The target is a bacterial DUF3055 domain-containing protein.

Target sequence: MIDMYLYDDDESAQVQFVGFVGEHSRYDLMLVQTNRHFGKTIVLNMQTNKFGIIGTDDLEEEGYIAHILGVSEIEGNEITAYLNEVIQ

Starting binder: SNPMPLGELYRKNGLDGARMAGEDLEALQRLAARYADGGDSADSRELRRLVAQIEALSRRLEQAPEAEKDRIADQMFPLMDQAFEVAIRLIRQ

All structures and effects on binding described here are computed, not measured, and may be mistaken.

## Design 1: Leu9 and Ile88

Two binder residues change: leucine 9 to valine and isoleucine 88 to leucine. Leu9, in the first helix, packs against the target's Asp28, Met46 and Gln47; Ile88, in the fourth, rests on its His24 and Ser25.

The design scores far below the starting binder and has no reliable pose. Both replacements remain hydrophobic, so shape may matter, though either could be responsible.

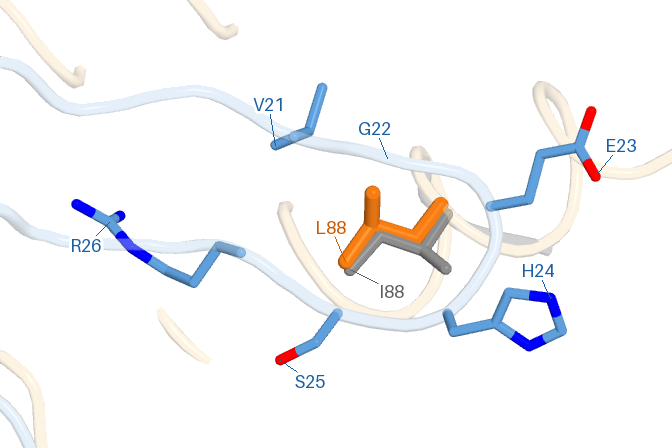
Isoleucine 88 to leucine, overlaid on the earlier pose near target His24 and Ser25, with the old side chain gray, the new one orange and target residues blue. Here and below, any dashes link polar atoms that lie close in one sampled model; the description keeps to bonds found in a majority of the models.

## Design 2: Leu15 and Asp37

The mutations are leucine 15 to proline and aspartate 37 to glutamate, both in binder loops. Leu15 grazes the target's Met46, while Asp37 makes no lasting contact.

The pair scores about level with the start and is not kept. Neither new residue settles against the target, and the binder's Leu31 leaves target Val21, suggesting that this contact is dispensable.

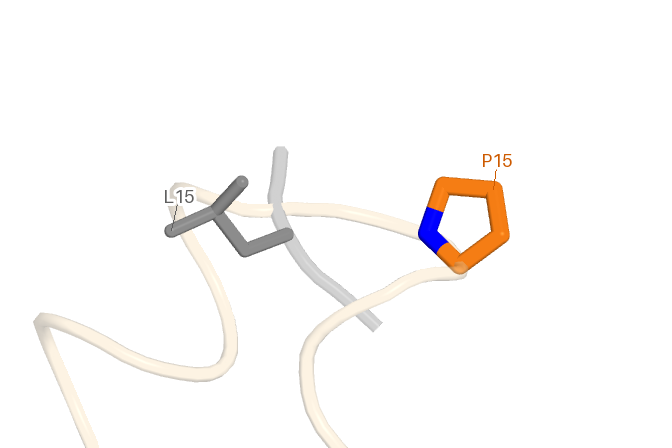
Leucine 15 to proline, with the old binder overlaid on the new pose and no target residue close enough to draw.

## Design 3: Ser1

At the binder's amino terminus, where it brushes target Glu75, serine 1 changes to arginine.

The score hardly moves, and the serine stays. Arginine reaches the target's His24, Ser25 and Glu75, but only glancingly. A terminus may be too mobile to hold a salt bridge.

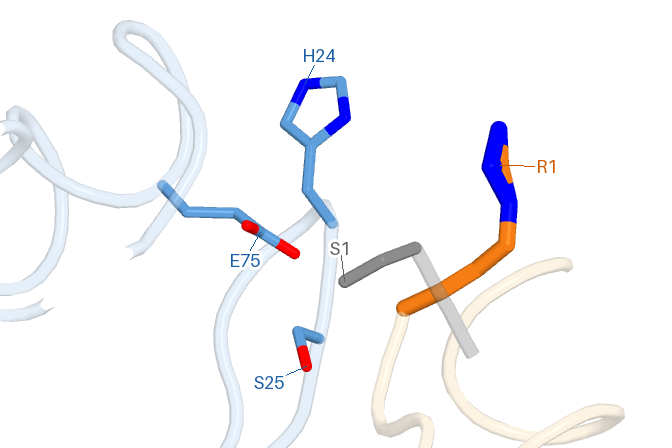
Serine 1 to arginine near target His24, Ser25 and Glu75, with the old binder overlaid on the new pose.

## Design 4: Ile88

This design changes isoleucine 88 to glutamate, replacing the binder side chain that lies on target His24 and Ser25.

It scores far below the start, with no dependable placement on the target. A carboxylate is costly to strip of water, so this site probably needs nonpolar packing.

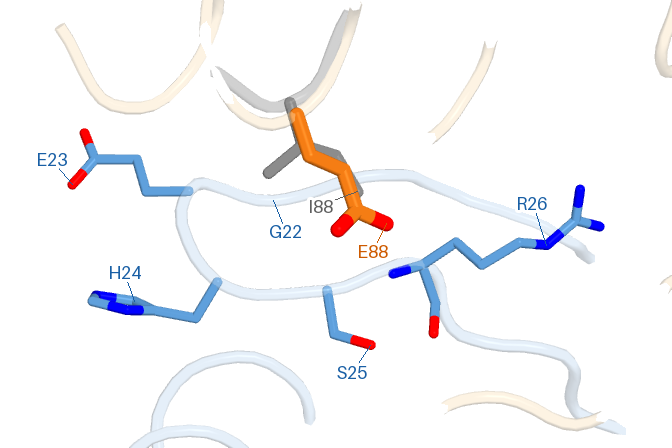
Isoleucine 88 to glutamate, overlaid on the earlier pose beside target residues Gly22 to Arg26.

## Design 5: Leu6 and Leu31

The binder takes leucine 6 to methionine and leucine 31 to isoleucine. Leu6, in the first helix, leans on target Arg26; Leu31, in the second, meets target Val21.

The score falls far below the start, and the pose becomes uncertain. Flexible methionine could loosen the fit, or β-branched isoleucine could disturb its helix; the two cannot be separated here.

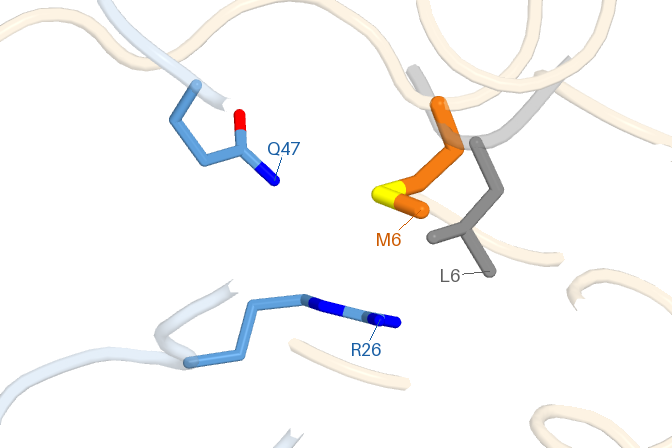
Leucine 6 to methionine beside target Arg26 and Gln47.

## Design 6: Leu15

The loop residue that skims target Met46 changes alone: leucine 15 to lysine.

This design scores below the start and yields no trustworthy pose. Since proline was tolerated, the likely trouble is a charge near the target's nonpolar Met46 and Phe17, more than the loss of leucine.

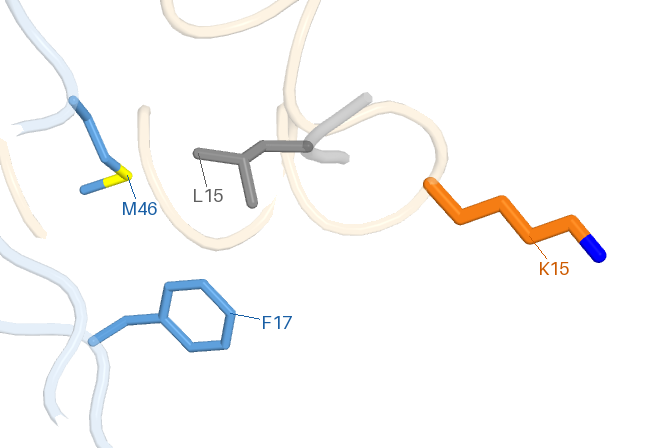
Leucine 15 to lysine, overlaid on the earlier pose near target Phe17 and Met46.

## Design 7: Leu31 and Arg92

Here the mutations are leucine 31 to alanine and arginine 92 to methionine. Leu31 touches target Val21, and Arg92, in the fourth helix, hydrogen-bonds to the backbone of target Glu23.

Together they score far below the start, without a settled pose. Alanine may leave a gap between the binder's helices, and methionine cannot donate arginine's hydrogen bond. Either might contribute.

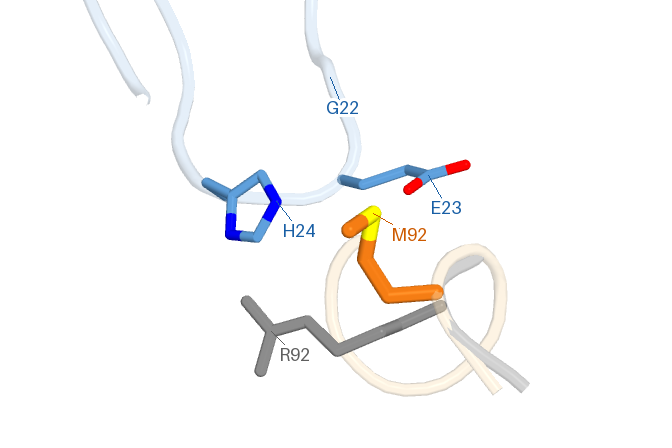
Arginine 92 to methionine, overlaid on the earlier pose near target Gly22, Glu23 and His24.

## Design 8: Leu15 and Arg92

Leucine 15 to isoleucine is paired with arginine 92 to phenylalanine. The old residues make a faint contact with target Met46 and a hydrogen bond to the target's Glu23 backbone, respectively.

The result scores far below the start, and no pose is convincing. An aromatic ring may suit this polar target loop poorly, but the isoleucine cannot be cleared.

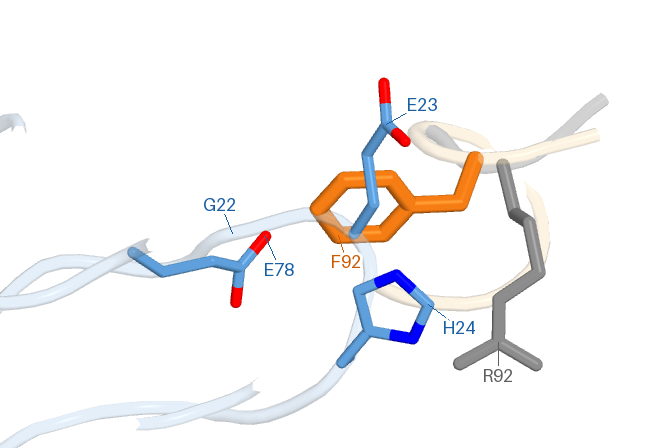
Arginine 92 to phenylalanine, overlaid on the earlier pose near target Gly22, Glu23, His24 and Glu78.

## Design 9: Ile88 and Arg92

Isoleucine 88 to glutamate and arginine 92 to phenylalanine alter neighboring turns of the fourth helix, which contact target His24 and Ser25, and Glu23, respectively.

The design scores far below the start and cannot be placed reliably. Glu88 was enough to do this alone, so little is learned about Phe92.

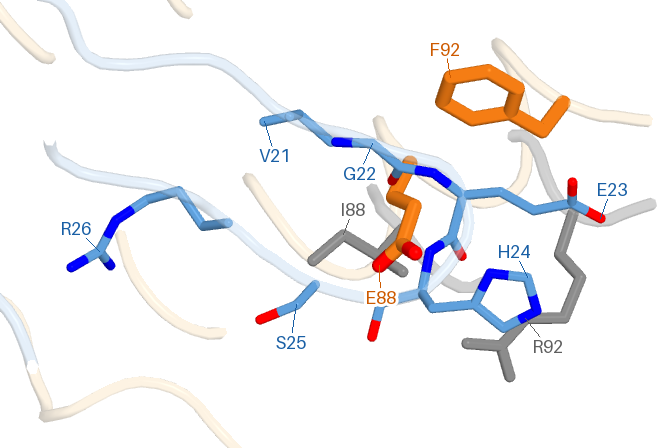
Isoleucine 88 to glutamate and arginine 92 to phenylalanine beside target residues Val21 to Arg26.

## Design 10: Asn13

In the first helix, asparagine 13 changes to tyrosine. The asparagine packs against target Met46.

This design scores far above the start and becomes the best design so far. Tyr13 covers the target's Leu44 as well as Met46 and hydrogen-bonds to its Asn49. The ring probably buries nonpolar surface that asparagine leaves open, while still offering a polar partner. Elsewhere, binder Tyr10 gains a hydrogen bond to target Arg26, and Arg92 loses its bond to target Glu23.

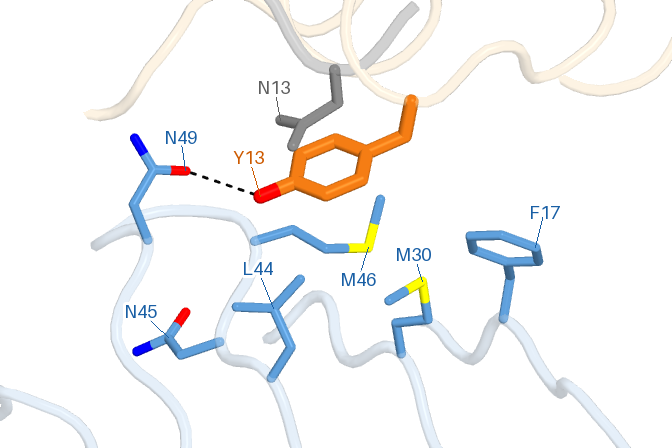
Asparagine 13 to tyrosine among target Phe17, Leu44, Met46 and Asn49.

## Design 11: Leu9 and Tyr13

The Tyr13 binder receives leucine 9 to methionine and tyrosine 13 to asparagine. Leu9 sits on target Asp28, Met46 and Gln47, and Tyr13 engages target Leu44, Met46 and Asn49.

Against the best design so far, this one scores far below. Met9 holds Asp28 and Met46 but misses Gln47, and Asn13 only grazes Met46. Binder Tyr10 loses its bond to target Arg26, and Leu15 leaves target Phe17. Removing the tyrosine is the likeliest cause, given its effect alone.

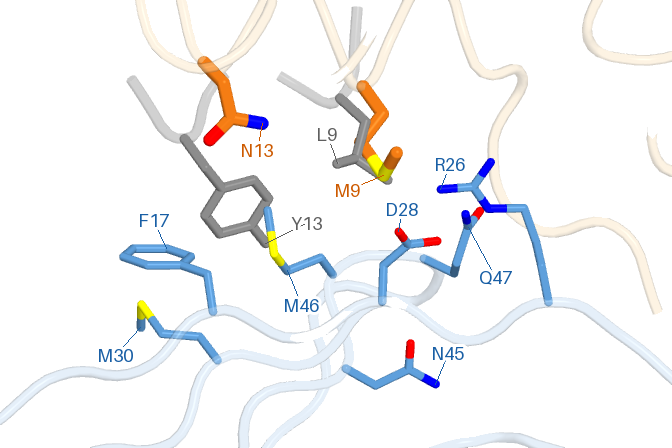
Leucine 9 to methionine and tyrosine 13 to asparagine near target Phe17, Asp28, Met46 and Gln47.

## Design 12: Leu9 and Tyr10

With Tyr13 in place, leucine 9 to methionine is combined with tyrosine 10 to phenylalanine. Leu9 contacts target Asp28, Met46 and Gln47; its helix neighbor Tyr10 hydrogen-bonds to target Arg26.

The combination scores above the best design so far and replaces it. Met9 keeps all three partners, Phe10 merely brushes Arg26, and binder Leu15 now packs on target Met46. Methionine may adapt better to this surface, and the hydroxyl's bond seems expendable, but neither mutation can claim the gain alone.

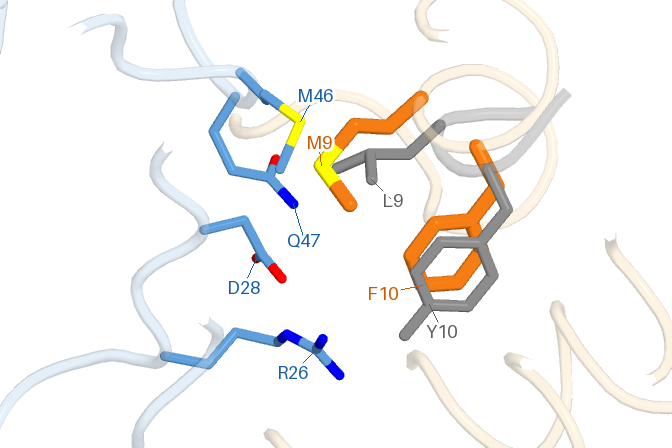
Leucine 9 to methionine and tyrosine 10 to phenylalanine beside target Arg26, Asp28, Met46 and Gln47.

## Design 13: Met4 and Lys12

The binder, now carrying Met9, Phe10 and Tyr13, takes methionine 4 to isoleucine and lysine 12 to arginine. Met4, in the opening loop, packs on target Gln47 and bonds to it through the backbone. Lys12, in the first helix, hydrogen-bonds to target Asn49.

The score matches the best design so far, roughly, and neither is retained. Ile4 preserves both interactions, and Arg12 keeps its bond while adding packing on Asn49. Similar chemistry appears to do the same job.

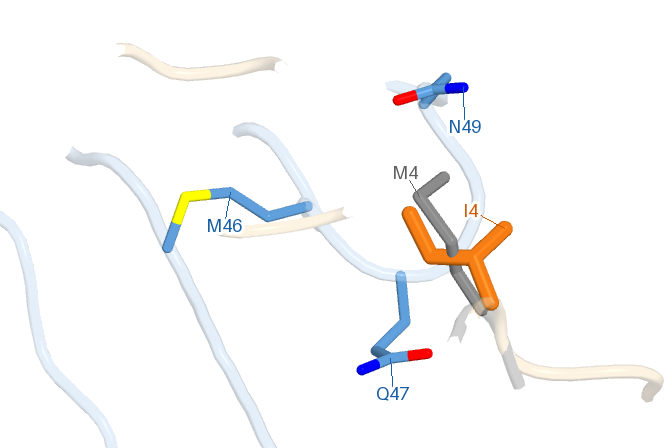
Methionine 4 to isoleucine near target Met46, Gln47 and Asn49.

## Design 14: Gly22

The mutation is glycine 22 to alanine, at a position in the binder's second helix with no persistent target contact.

It scores about even with the best design so far and is dropped. Alanine also stays clear of the target. Neither its greater helix propensity nor a new hydrogen bond from binder Ser1 to target Glu75 brings an evident benefit.

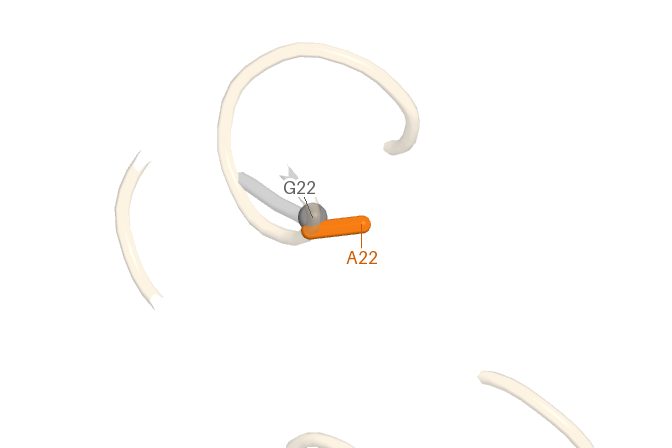
Glycine 22 to alanine, with no target residue close enough to draw.

## Design 15: Ile91 and Arg92

Isoleucine 91 to glutamine and arginine 92 to alanine change the end of the fourth helix. Both old residues pack on target Glu23, and Arg92 also bonds to its backbone in the best design so far.

The design scores about the same and is not adopted. Ala92 loses contact, while Gln91 hydrogen-bonds to the backbone of target Gly22 and Glu23. One polar contact may compensate for another; at least here, arginine is not essential.

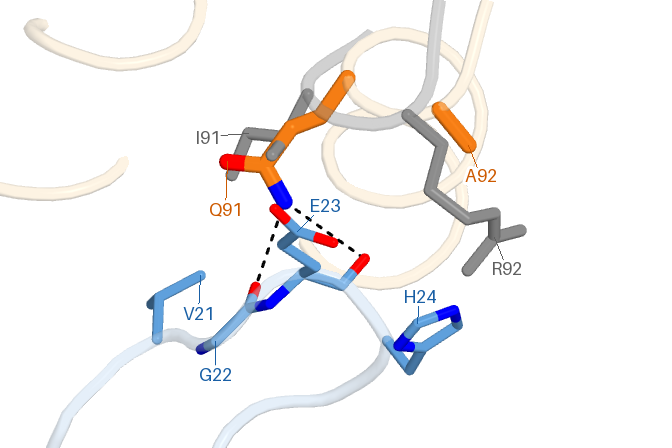
Isoleucine 91 to glutamine and arginine 92 to alanine beside target residues Val21 to His24.

## Design 16: Met9

Methionine 9 changes to tyrosine, where the binder meets target Asp28, Met46 and Gln47.

The score drops far below that of the best design so far. Tyr9 retains Asp28 and Met46 but loses Gln47. Binder Tyr13 slips off target Leu44, and Leu15 off Phe17 and Met46, despite new contacts elsewhere. The rigid ring probably fits poorly where leucine and methionine fit, shifting its neighbors.

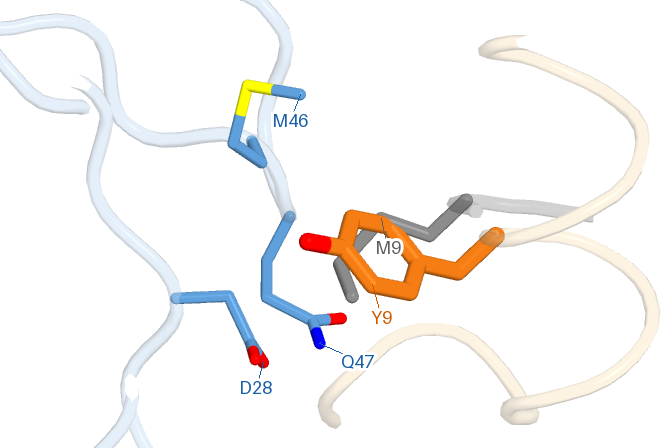
Methionine 9 to tyrosine beside target Asp28, Met46 and Gln47.

## Design 17: Phe10 and Phe84

Two binder rings gain hydroxyls: phenylalanine 10 to tyrosine and phenylalanine 84 to tyrosine. Phe10 lightly touches target Arg26, and Phe84, in the fourth helix, packs on target Val21 and Arg26.

This design scores below the best design so far. Both rings keep their contacts without adding hydrogen bonds to the target, and binder Leu15 leaves target Met46. An unpaired hydroxyl may be costly, but the contacts do not show which mutation matters.

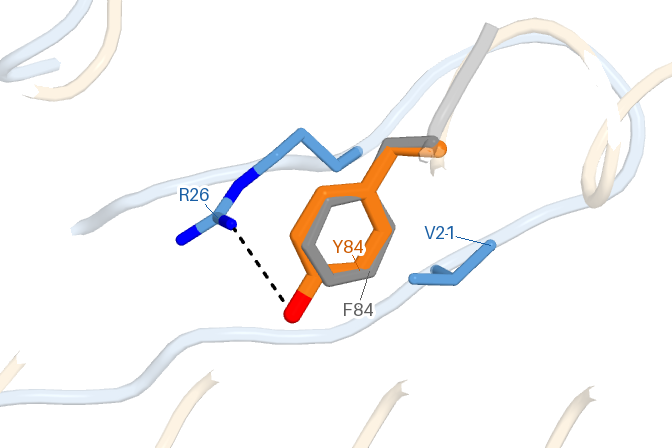
Phenylalanine 84 to tyrosine beside target Val21 and Arg26.

## Design 18: Phe84

Phenylalanine 84 to leucine replaces the binder ring lying across target Val21 and Arg26.

The design scores far below the best design so far. Leucine scarcely reaches either residue, binder Asp24 loses its salt bridge to target Arg26, and Met9 parts from target Gln47. The broad ring probably supports Arg26 in a way leucine cannot.

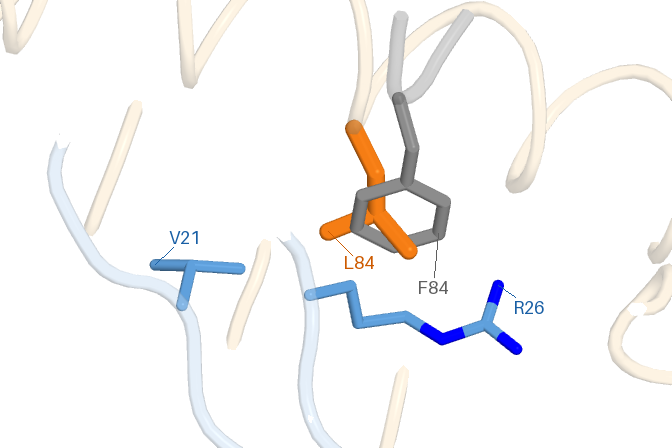
Phenylalanine 84 to leucine beside target Val21 and Arg26.

## What the target asks of a binder

The best overall is design 12, which carries leucine 9 to methionine, tyrosine 10 to phenylalanine and asparagine 13 to tyrosine. It scores far above the start, with a confidently predicted interface.

Final binder: SNPMPLGEMFRKYGLDGARMAGEDLEALQRLAARYADGGDSADSRELRRLVAQIEALSRRLEQAPEAEKDRIADQMFPLMDQAFEVAIRLIRQ

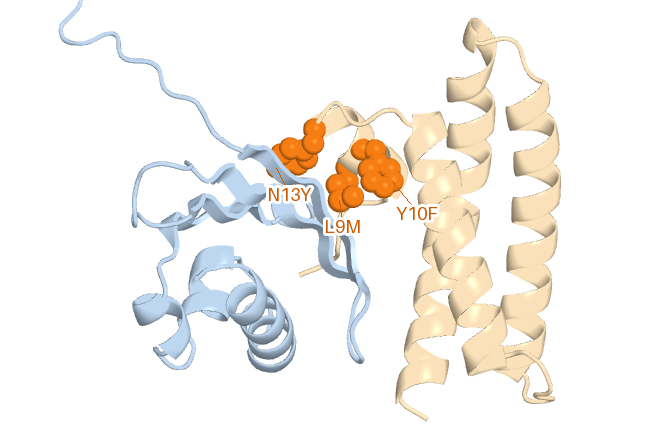
The final complex, with the target pale blue, the binder pale orange and side chains that differ from the start as orange spheres.

The predictions favor a binder that covers two areas. Around target Met46, they favor tyrosine at binder position 13, reaching Leu44 and Asn49, and methionine or leucine at 9, best as Met9 with Phe10. Lysine or arginine at 12 bonds to target Asn49, and the backbone at 4 holds target Gln47.

Along the target's Val21 to Arg26 stretch, they favor phenylalanine at binder position 84 and isoleucine at 88, with Leu6 packing on Arg26 and Asp24 pairing with its charge. Positions 91 and 92 tolerate another way of bonding to the target backbone.

The predictions disfavor tyrosine at 9, lysine at 15, leucine at 84 and glutamate at 88. Nonpolar character alone seems insufficient: side chains must also have the size and shape to fit.